Designing a minibinder against a SUKH-4 family immunity protein from Streptomycetaceae

Target sequence: MATHTELTGLFGADGVARVPFDEALASGLSEADARTLSEVGVPAELPVVFSMSAPGEPEAFTLVPVDTGEEVVEVLCLGGPADSTGMRFCLDLADGYVILLDLGGDEPSAEIVNTTLADFVEFLYRFALRLVETAEADEPELDRYTAELRGALAARDPLALSDEESWWSMVFDRLLAPTR

Starting binder: SLVARLDDDELEELEELFDDVIARWRGEDDDDDDERRRRRRRRILLYLRRRRGRNPPGDFEFVVVDGRLVIRPRR

Folding the sequences together gives this model.
């Protein structure tokens, strides 16, 4: 699991958002997720991939109610891809999944992308670390690094990468696709 | 920050990659509306099933009602 120090090493001292433990608990987060937000944090911006801020989108850490037809549940908005109107990664407070909600496509969609908040933060951290560590790699080195990274992340959170149509599977498929 | 040091070419490559991923995820590259609907339906079913350990009834939809996001059965 990435530490706060490892995150700030990549994203800068002001580039990692944290929420005090007691505030996270008061908002309805589990103890595990409250600990993740208070001790580790969430990157505020990974260029293109994830940003807490976007014009016309909910602020990070905004509670959004979701009516499932049987109950109303709350999700915590985290952020989304930079140029994706209506796509938001959210924490399902009831079951702890990180989901991708899409209200900007032709029809609404939702997907579980990571089992836990900590897993989601680790995926963002490792994606960012790849950008830095492979900056001067040739294509064979980059492909080996990326394939090994995909394997390591699949071992950490099998749900995120076991379905070929999942968000992270499509990301890694595109990273490993031949360059045109 | 180290990630803020991507040059313009690296940013363009990343933007193209994520534009492609988003389009594929949304099904915008599919020629078949039935395939796109099947993919979306499958994602929603998997989320609802894992959420409670139950199968949700029939088809369902996401709608916004009075500023709230609602998942409900499609009629």
């Amino acid at each position: 699991m990435a530490t706060h120090t490892e995150l700030t090493g990549l994203f800068g001292a002001d580039g990692v958002a944290r929420v005090p433990f007691d505030e996270a608990l008061a908002s309805g987060l589990s103890e595990a997720d409250a600990r993740t937000l208070s001790e580790v944090g969430v990157p505020a911006e990974l260029p293109v991939v994830f940003s807490m801020s976007a014009p016309g989108e909910p602020e990070a850490f905004t509670l959004v109610p979701v009516d499932t037809g049987e109950e109303v549940v709350e999700v915590l908005c985290l952020g989304g891809p930079a140029d994706s109107t209506g796509m938001r990664f959210c924490l399902d407070l009831a079951d702890g999944y990180v989901i991708l909600l899409d209200l900007g496509g032709d029809e609404p969609s939702a997907e579980i992308v990571n089992t836990t908040l900590a897993d989601f933060v680790e995926f963002l951290y490792r994606f960012a670390l790849r950008l830095v560590e492979t900056a001067e790699a040739d294509e064979p080195e980059l492909d080996r690094y990326t394939a090994e990274l995909r394997g390591a992340l699949a071992a950490r959170d099998p749900l995120a990468l076991s379905d070929e149509e999942s968000w992270w599977s499509m990301v890694f498929d595109r990273l490993l696709a031949p360059t045109r | 920050s180290l990630v803020a040091r991507l040059d313009d070419d690296e940013l363009e490559e990343l933007e193209e990659l994520f534009d492609d991923v988003i389009a594929r995820w949304r099904g915008e590259d599919d020629d078949d509306d039935d395939e796109r609907r099947r993919r979306r339906r499958r994602r929603i079913l998997l989320y609802l099933r894992r959420r409670r350990g139950r199968n949700p009834p029939g088809d369902f939809e996401f709608v916004v009602v009075d500023g709230r996001l609602v998942i409900r059965p499609r009629r």

All structures described here, and every gain, loss or tie in binding, are computed rather than measured.

Step 1. F62V shrinks a residue in the binder's first strand that rests on target P108 and A110. Once it is introduced, the predicted interaction strengthens, and the variant becomes the working design. The valine keeps P108 and gives up A110, while binder V64 now reaches target L103 and P108. The smaller side chain may let the strand settle closer.

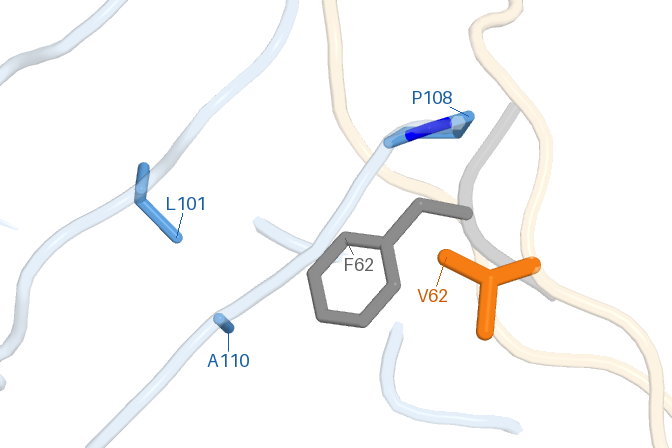
F62V beside target L101, P108 and A110, with the old side chain gray, the new one orange and target residues blue. Dashes in these pictures mark polar contacts in a single prediction; the text goes by what most predictions agree on, which may be fewer bonds.

Step 2. V3A trims a residue in the binder's N-terminal loop that touches target F11, L46, P47 and A128 and forms a backbone hydrogen bond with L10. If it is made, binding is likely to be comparable, so V3 stays. Alanine only grazes P47, but binder L2 shifts onto target F11, P47 and A128, which probably compensates.

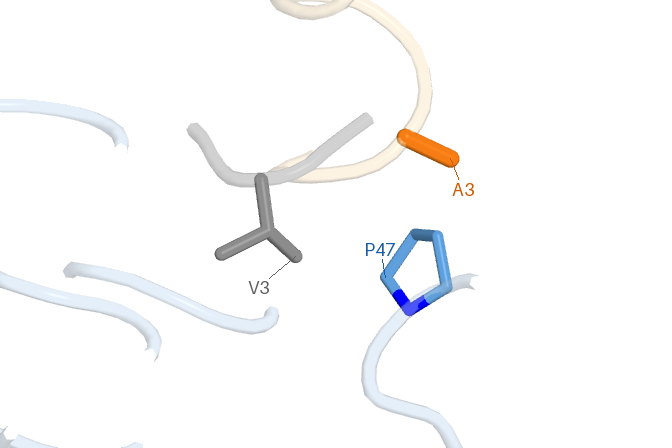
V3A near target P47, with the old binder laid onto the new pose.

Step 3. I22L+R26M+R50E+L69M alters both helices and the second strand. On the target, the isoleucine touches P81, M87 and W167; the first arginine pairs with D102 and hydrogen-bonds to the T85 backbone; the second lies on Y97, I112 and L159; and the leucine meets L103 and S109. Introducing the set lowers predicted affinity, and it is dropped. Binder L22 keeps the same partners, E50 hydrogen-bonds to target Y97, and M69 spreads further. Binder M26, however, loses the arginine's polar bonds, a plausible cost that is not isolated here.

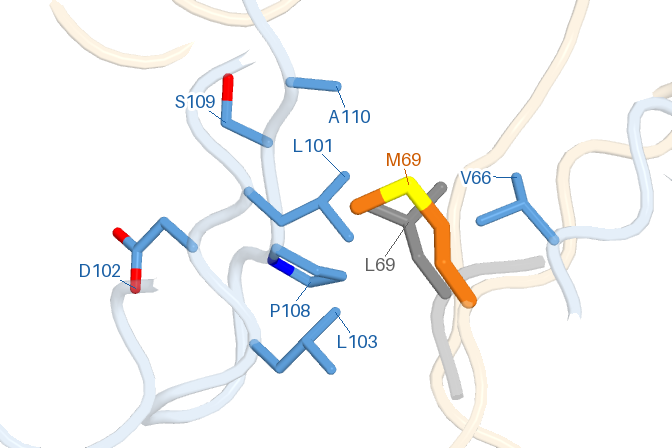
L69M with target V66, L101, D102, L103 and P108 to A110.

Step 4. L17E+R26P+R36Y+V64I replaces binder residues that respectively contact target R174 and L175, pair with D102, pair with D106, and touch L103 and P108. Once these are introduced, the modelled interaction weakens sharply, and the set is discarded. The variant cannot be placed reliably on the target, so its contacts are unknown. Proline could distort the first helix as well as remove a salt bridge, but any of the substitutions may contribute.

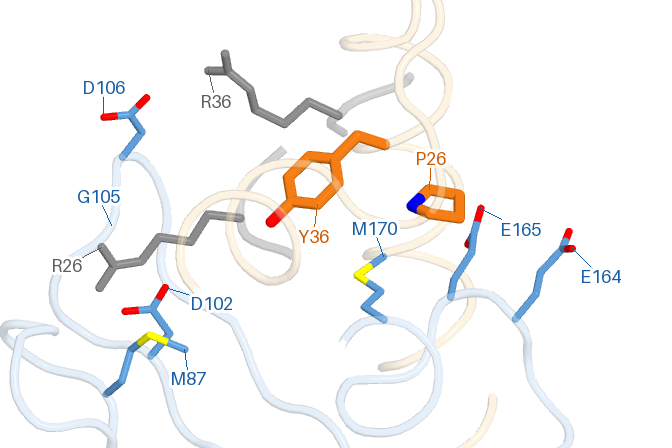
R26P+R36Y near target M87, D102, D106 and E165, with the variant laid onto the earlier design's pose.

Step 5. L17Q+R24I changes first-helix residues that lie against target R174 and L175, and against M170, respectively. With both made, binding is expected to be similar, and the working design stands. Each new side chain keeps its predecessor's partners, suggesting that neither position demands a particular chemistry.

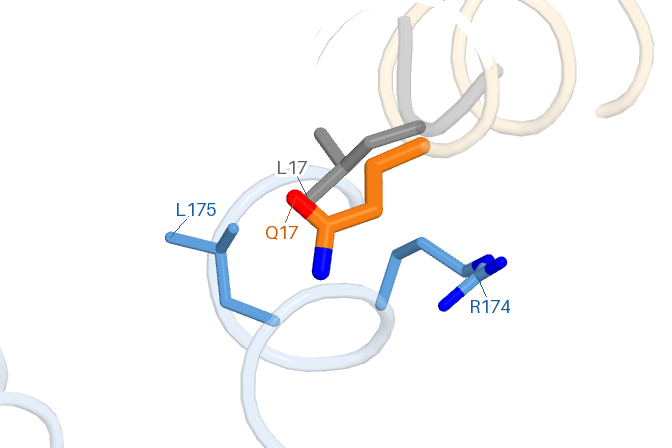
L17Q beside target R174 and L175.

Step 6. R39K+L69Y replaces a second-helix arginine that brushes target E165 and M170, and the strand leucine on target L103 and S109. Introducing the pair reduces predicted affinity, so neither is kept. The lysine remains marginal. The tyrosine reaches target V64, V66, V75, L101 and L103, while the binder's own V64 leaves target P108. The ring may displace the neighbouring strand despite its broader contact.

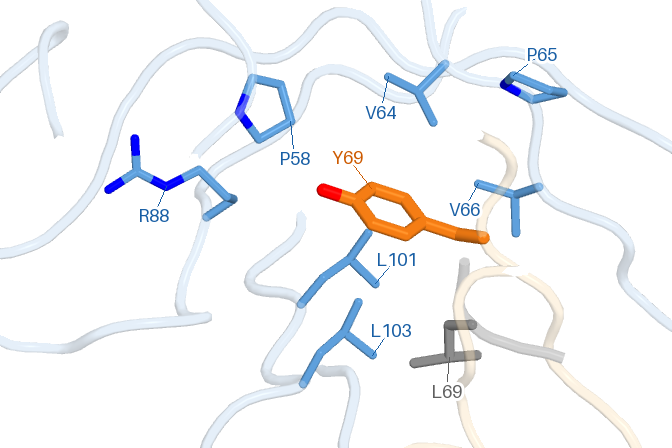
L69Y among target residues including V64, V66, L101 and L103.

Step 7. S1V+E16D+R40Y+L69V changes a serine on target F11, a glutamate just within reach of R174, an arginine bonded to E107 and the P108 backbone, and the leucine on L103 and S109. Once these are in place, the predicted interaction weakens, and they are set aside. Binder V1 and D16 behave much as before, and V69 touches target V66, L101 and L103. Binder Y40 rests on target E107 without the arginine's polar bonds. That loss may matter, although every set replacing binder L69 has also fared worse.

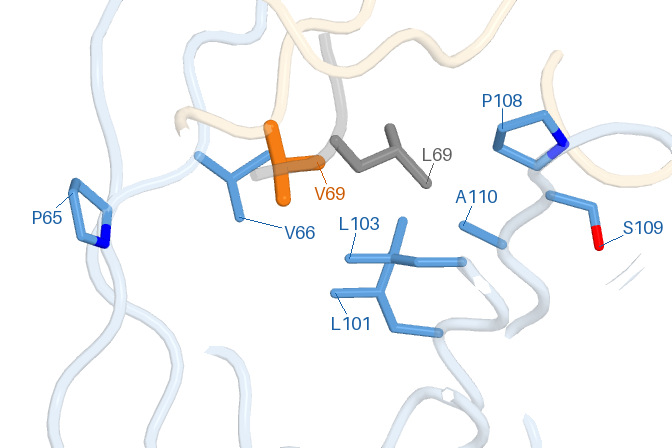
L69V with target V66, L101, L103, S109 and their neighbours.

Step 8. L6F+L14P alters a loop leucine that skims target L131 and a first-helix leucine seated on target V48, V49 and F127. If both are made, binding is likely to be poorer, so the leucines stay. The phenylalanine adds contact with L46 and A128, but the proline scarcely reaches V48. Lost packing and proline's disruption of the helix probably outweigh anything the ring offers.

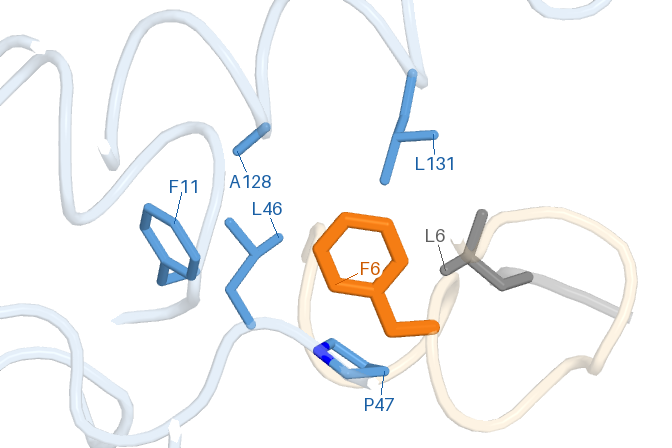
L6F near target L46, A128 and L131, with the old binder laid onto the new pose.

Step 9. R24D reverses the charge of a first-helix residue lying on target M170. Introducing it leaves predicted affinity about level, and it is not adopted. The aspartate trades M170 for a salt bridge with target R174, apparently an even exchange.

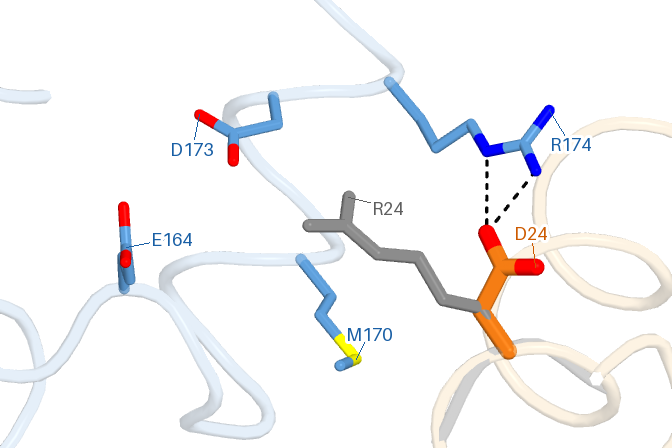
R24D near target M170, D173 and R174.

Step 10. R51Q neutralizes a second-helix arginine that forms salt bridges with target E71, D92 and D95. Once it is introduced, the computed interaction weakens, so R51 is retained. Glutamine manages only a hydrogen bond to D92. This lone substitution suggests that the acidic cluster favors a long, positively charged partner.

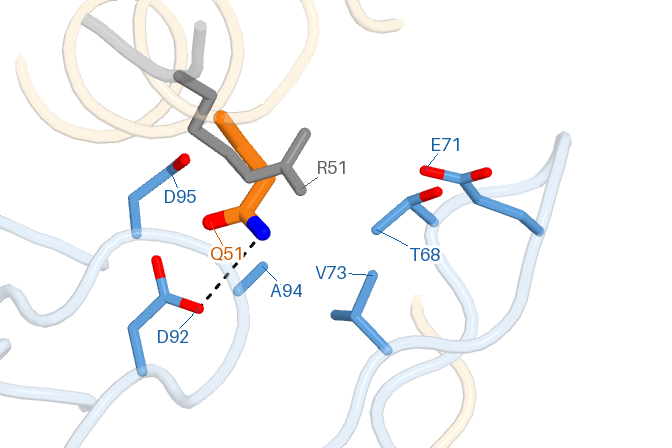
R51Q with target E71, D92, D95 and nearby residues.

Step 11. R52L+R54H replaces an arginine late in the second helix, paired with target D95, and one in the following loop that grazes target E71. With these made, binding is expected to improve, and both enter the working design. The leucine lies against target E70 and E71, and the histidine hydrogen-bonds to E70. Less crowding of positive charge around binder R51 may help, though the two effects are not separated.

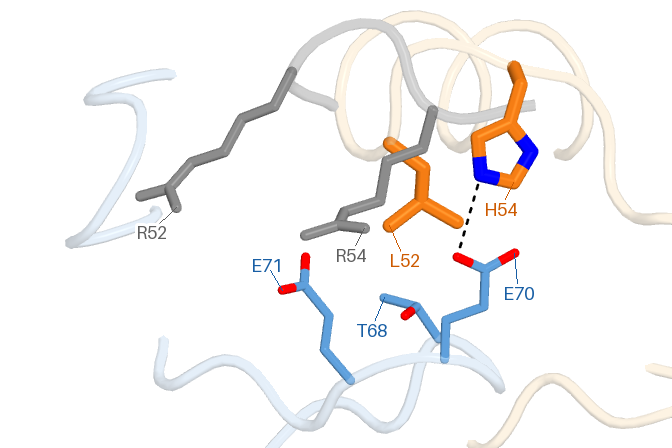
R52L+R54H near target T68, E70 and E71, with the old binder laid onto the new pose.

Step 12. R38F+Y47H changes a second-helix arginine paired with target E165 and a tyrosine resting on target I99 and I112. Introducing them greatly lowers predicted affinity, and the pair is rejected. The phenylalanine finds no stable partner, and the histidine keeps only I112. Since the same E165 bridge disappears without penalty in step 2, poorer coverage of the isoleucines is the likelier cause.

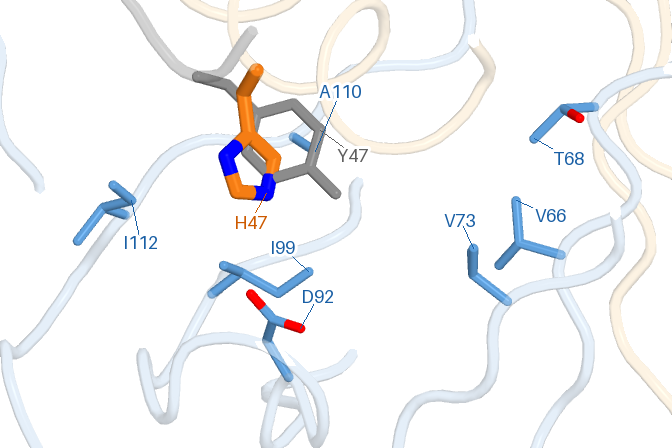
Y47H with target D92, I99, I112 and surrounding residues.

Step 13. E15R+R40H+I44V+I71V involves both helices and the second strand. On the target, the glutamate touches V48 close to the like-charged D83, the arginine pairs with E107, the helix isoleucine meets S109 and A110, and the strand isoleucine rests on T68. Once the set is introduced, the predicted interaction strengthens, and it is carried forward. Binder R15 keeps the V48 contact without the repulsion, and H40 hydrogen-bonds to target S109. The valines retain S109 and T68, while binder R36 and R37 move onto target E107. Relieved repulsion and a closer fit are both plausible, but no substitution can take sole credit.

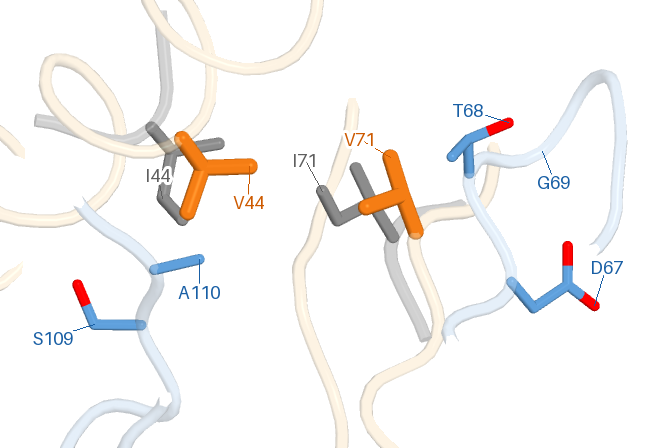
I71V+I44V with target D67, T68, G69, S109 and A110.

Step 14. S1N+R24Q changes the binder's first residue, on target F11, and the arginine on target M170. If both are made, binding is likely to be comparable, and the working design is unchanged. The asparagine adds a hydrogen bond to the F11 backbone, and the glutamine adds one to target R174. These bonds may simply replace bonds to water.

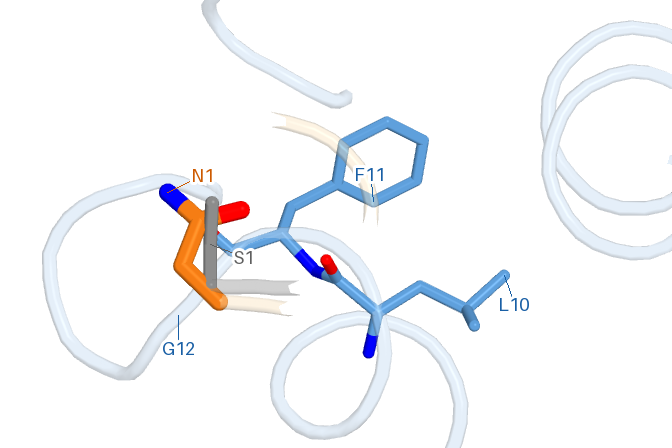
S1N beside target L10, F11 and G12.

Step 15. R24Y+H40D replaces the arginine on target M170 and the histidine that touches target E107 and bonds to S109. Introducing the pair cuts predicted affinity severely, so it is dropped. The tyrosine lies on M170 and R174, while the aspartate loses S109 and puts negative charge beside E107. Given the tolerance of binder position 24 elsewhere, that repulsion is the probable cause.

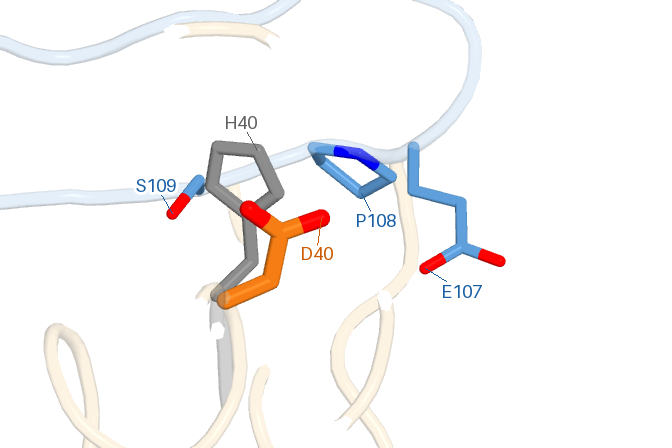
H40D beside target E107, P108 and S109.

Step 16. L2R+V21I+H54R+R68V alters binder residues that respectively touch target L10 and V132, sit among W167, M170, V171 and R174, bond to E70, and rest on P65. Once these are introduced, the modelled interaction persists essentially unaltered, and none is kept. Every position retains its partners, with the restored binder R54 forming a salt bridge to E70. This hints that the histidine is not essential to the gain in step 11.

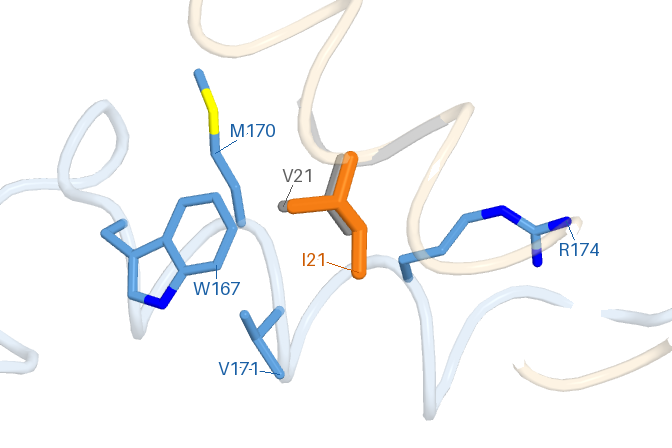
V21I among target W167, M170, V171 and R174.

Step 17. L2V+V3A+L14V+G58E shortens the N-terminal residues spanning target L10, F11, P47, A128 and V132 and the leucine on V48, V49 and F127, and replaces a loop glycine with no lasting contact. With all made, binding is expected to be similar, so the working design stands. Binder V2 keeps the backbone bond to target L10, but A3 and V14 lose most of their packing, and E58 stays unengaged. The contacts do not explain why this costs so little.

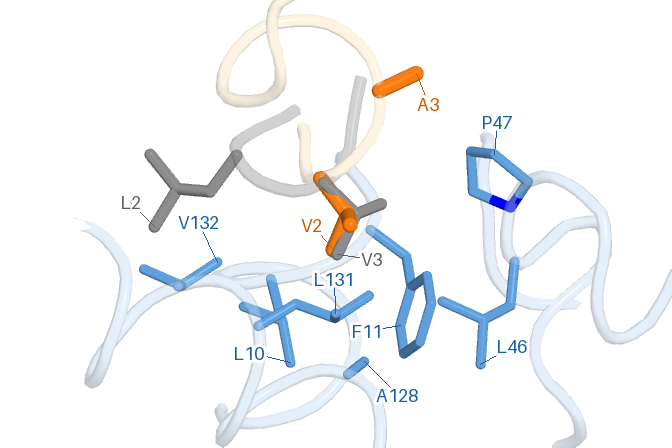
L2V+V3A near target L10, F11, P47, A128 and V132.

Step 18. L2D+V70L changes the loop leucine on target L10 and V132 and a second-strand valine on target D67. Introducing them roughly preserves predicted affinity, and they are not adopted. The aspartate keeps V132 and the backbone bond to L10, and the new leucine keeps D67. Binder position 2 appears to depend little on its side chain.

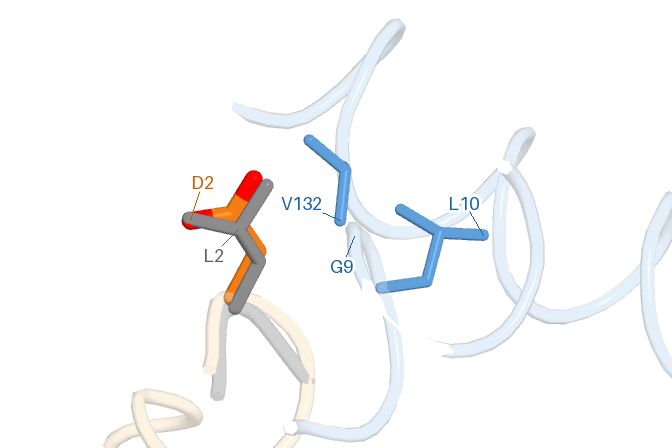
L2D beside target G9, L10 and V132.

The best design overall is the one reached in step 13, carrying E15R+R40H+I44V+R52L+R54H+F62V+I71V. It is predicted to bind far better than the starting binder, with a confidently modelled interface.

Final binder: SLVARLDDDELEELRELFDDVIARWRGEDDDDDDERRRRHRRRVLLYLRRRLGHNPPGDFEVVVVDGRLVVRPRR

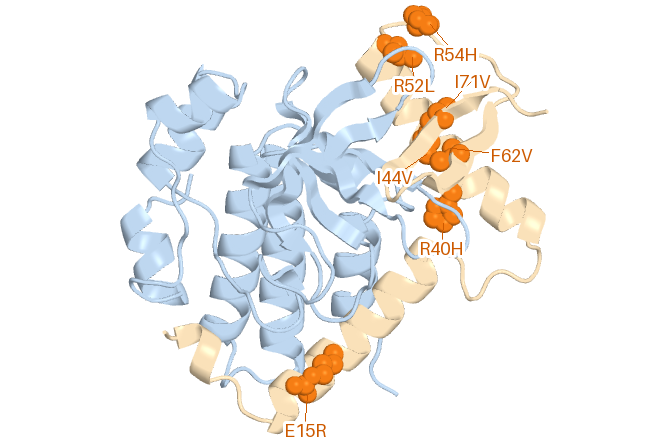
The final complex, with the target pale blue, the binder pale orange and side chains that differ from the start as orange spheres.

The predictions favor a hydrophobic face on the binder's first helix. Binder L14, F18, V21, I22 and W25 cover a target surface that includes V48, V49, M87, F127, W167, M170 and V171, although F18 and W25 are never varied. Binder R26 supplies positive charge for target D102, and both sets that remove it fare worse.

On the second helix, the predictions favor arginine at binder position 51 for the acidic cluster around target E71 and D92, the clearest single requirement. Less direct evidence supports tyrosine at 47 over target I99 and I112, and a hydrogen-bond donor such as histidine at 40 beside target E107 and S109. In the strands, they favor valine over phenylalanine at binder 62 and leucine at 69, with the backbone of 69 and 71 pairing with target D67 and G69.

Binder positions 2, 3 and 24 appear permissive. The predictions argue against proline in the first helix and against acidic side chains at binder 15 or 40, near target D83 and E107. Extra contacts alone do not reliably improve modelled binding.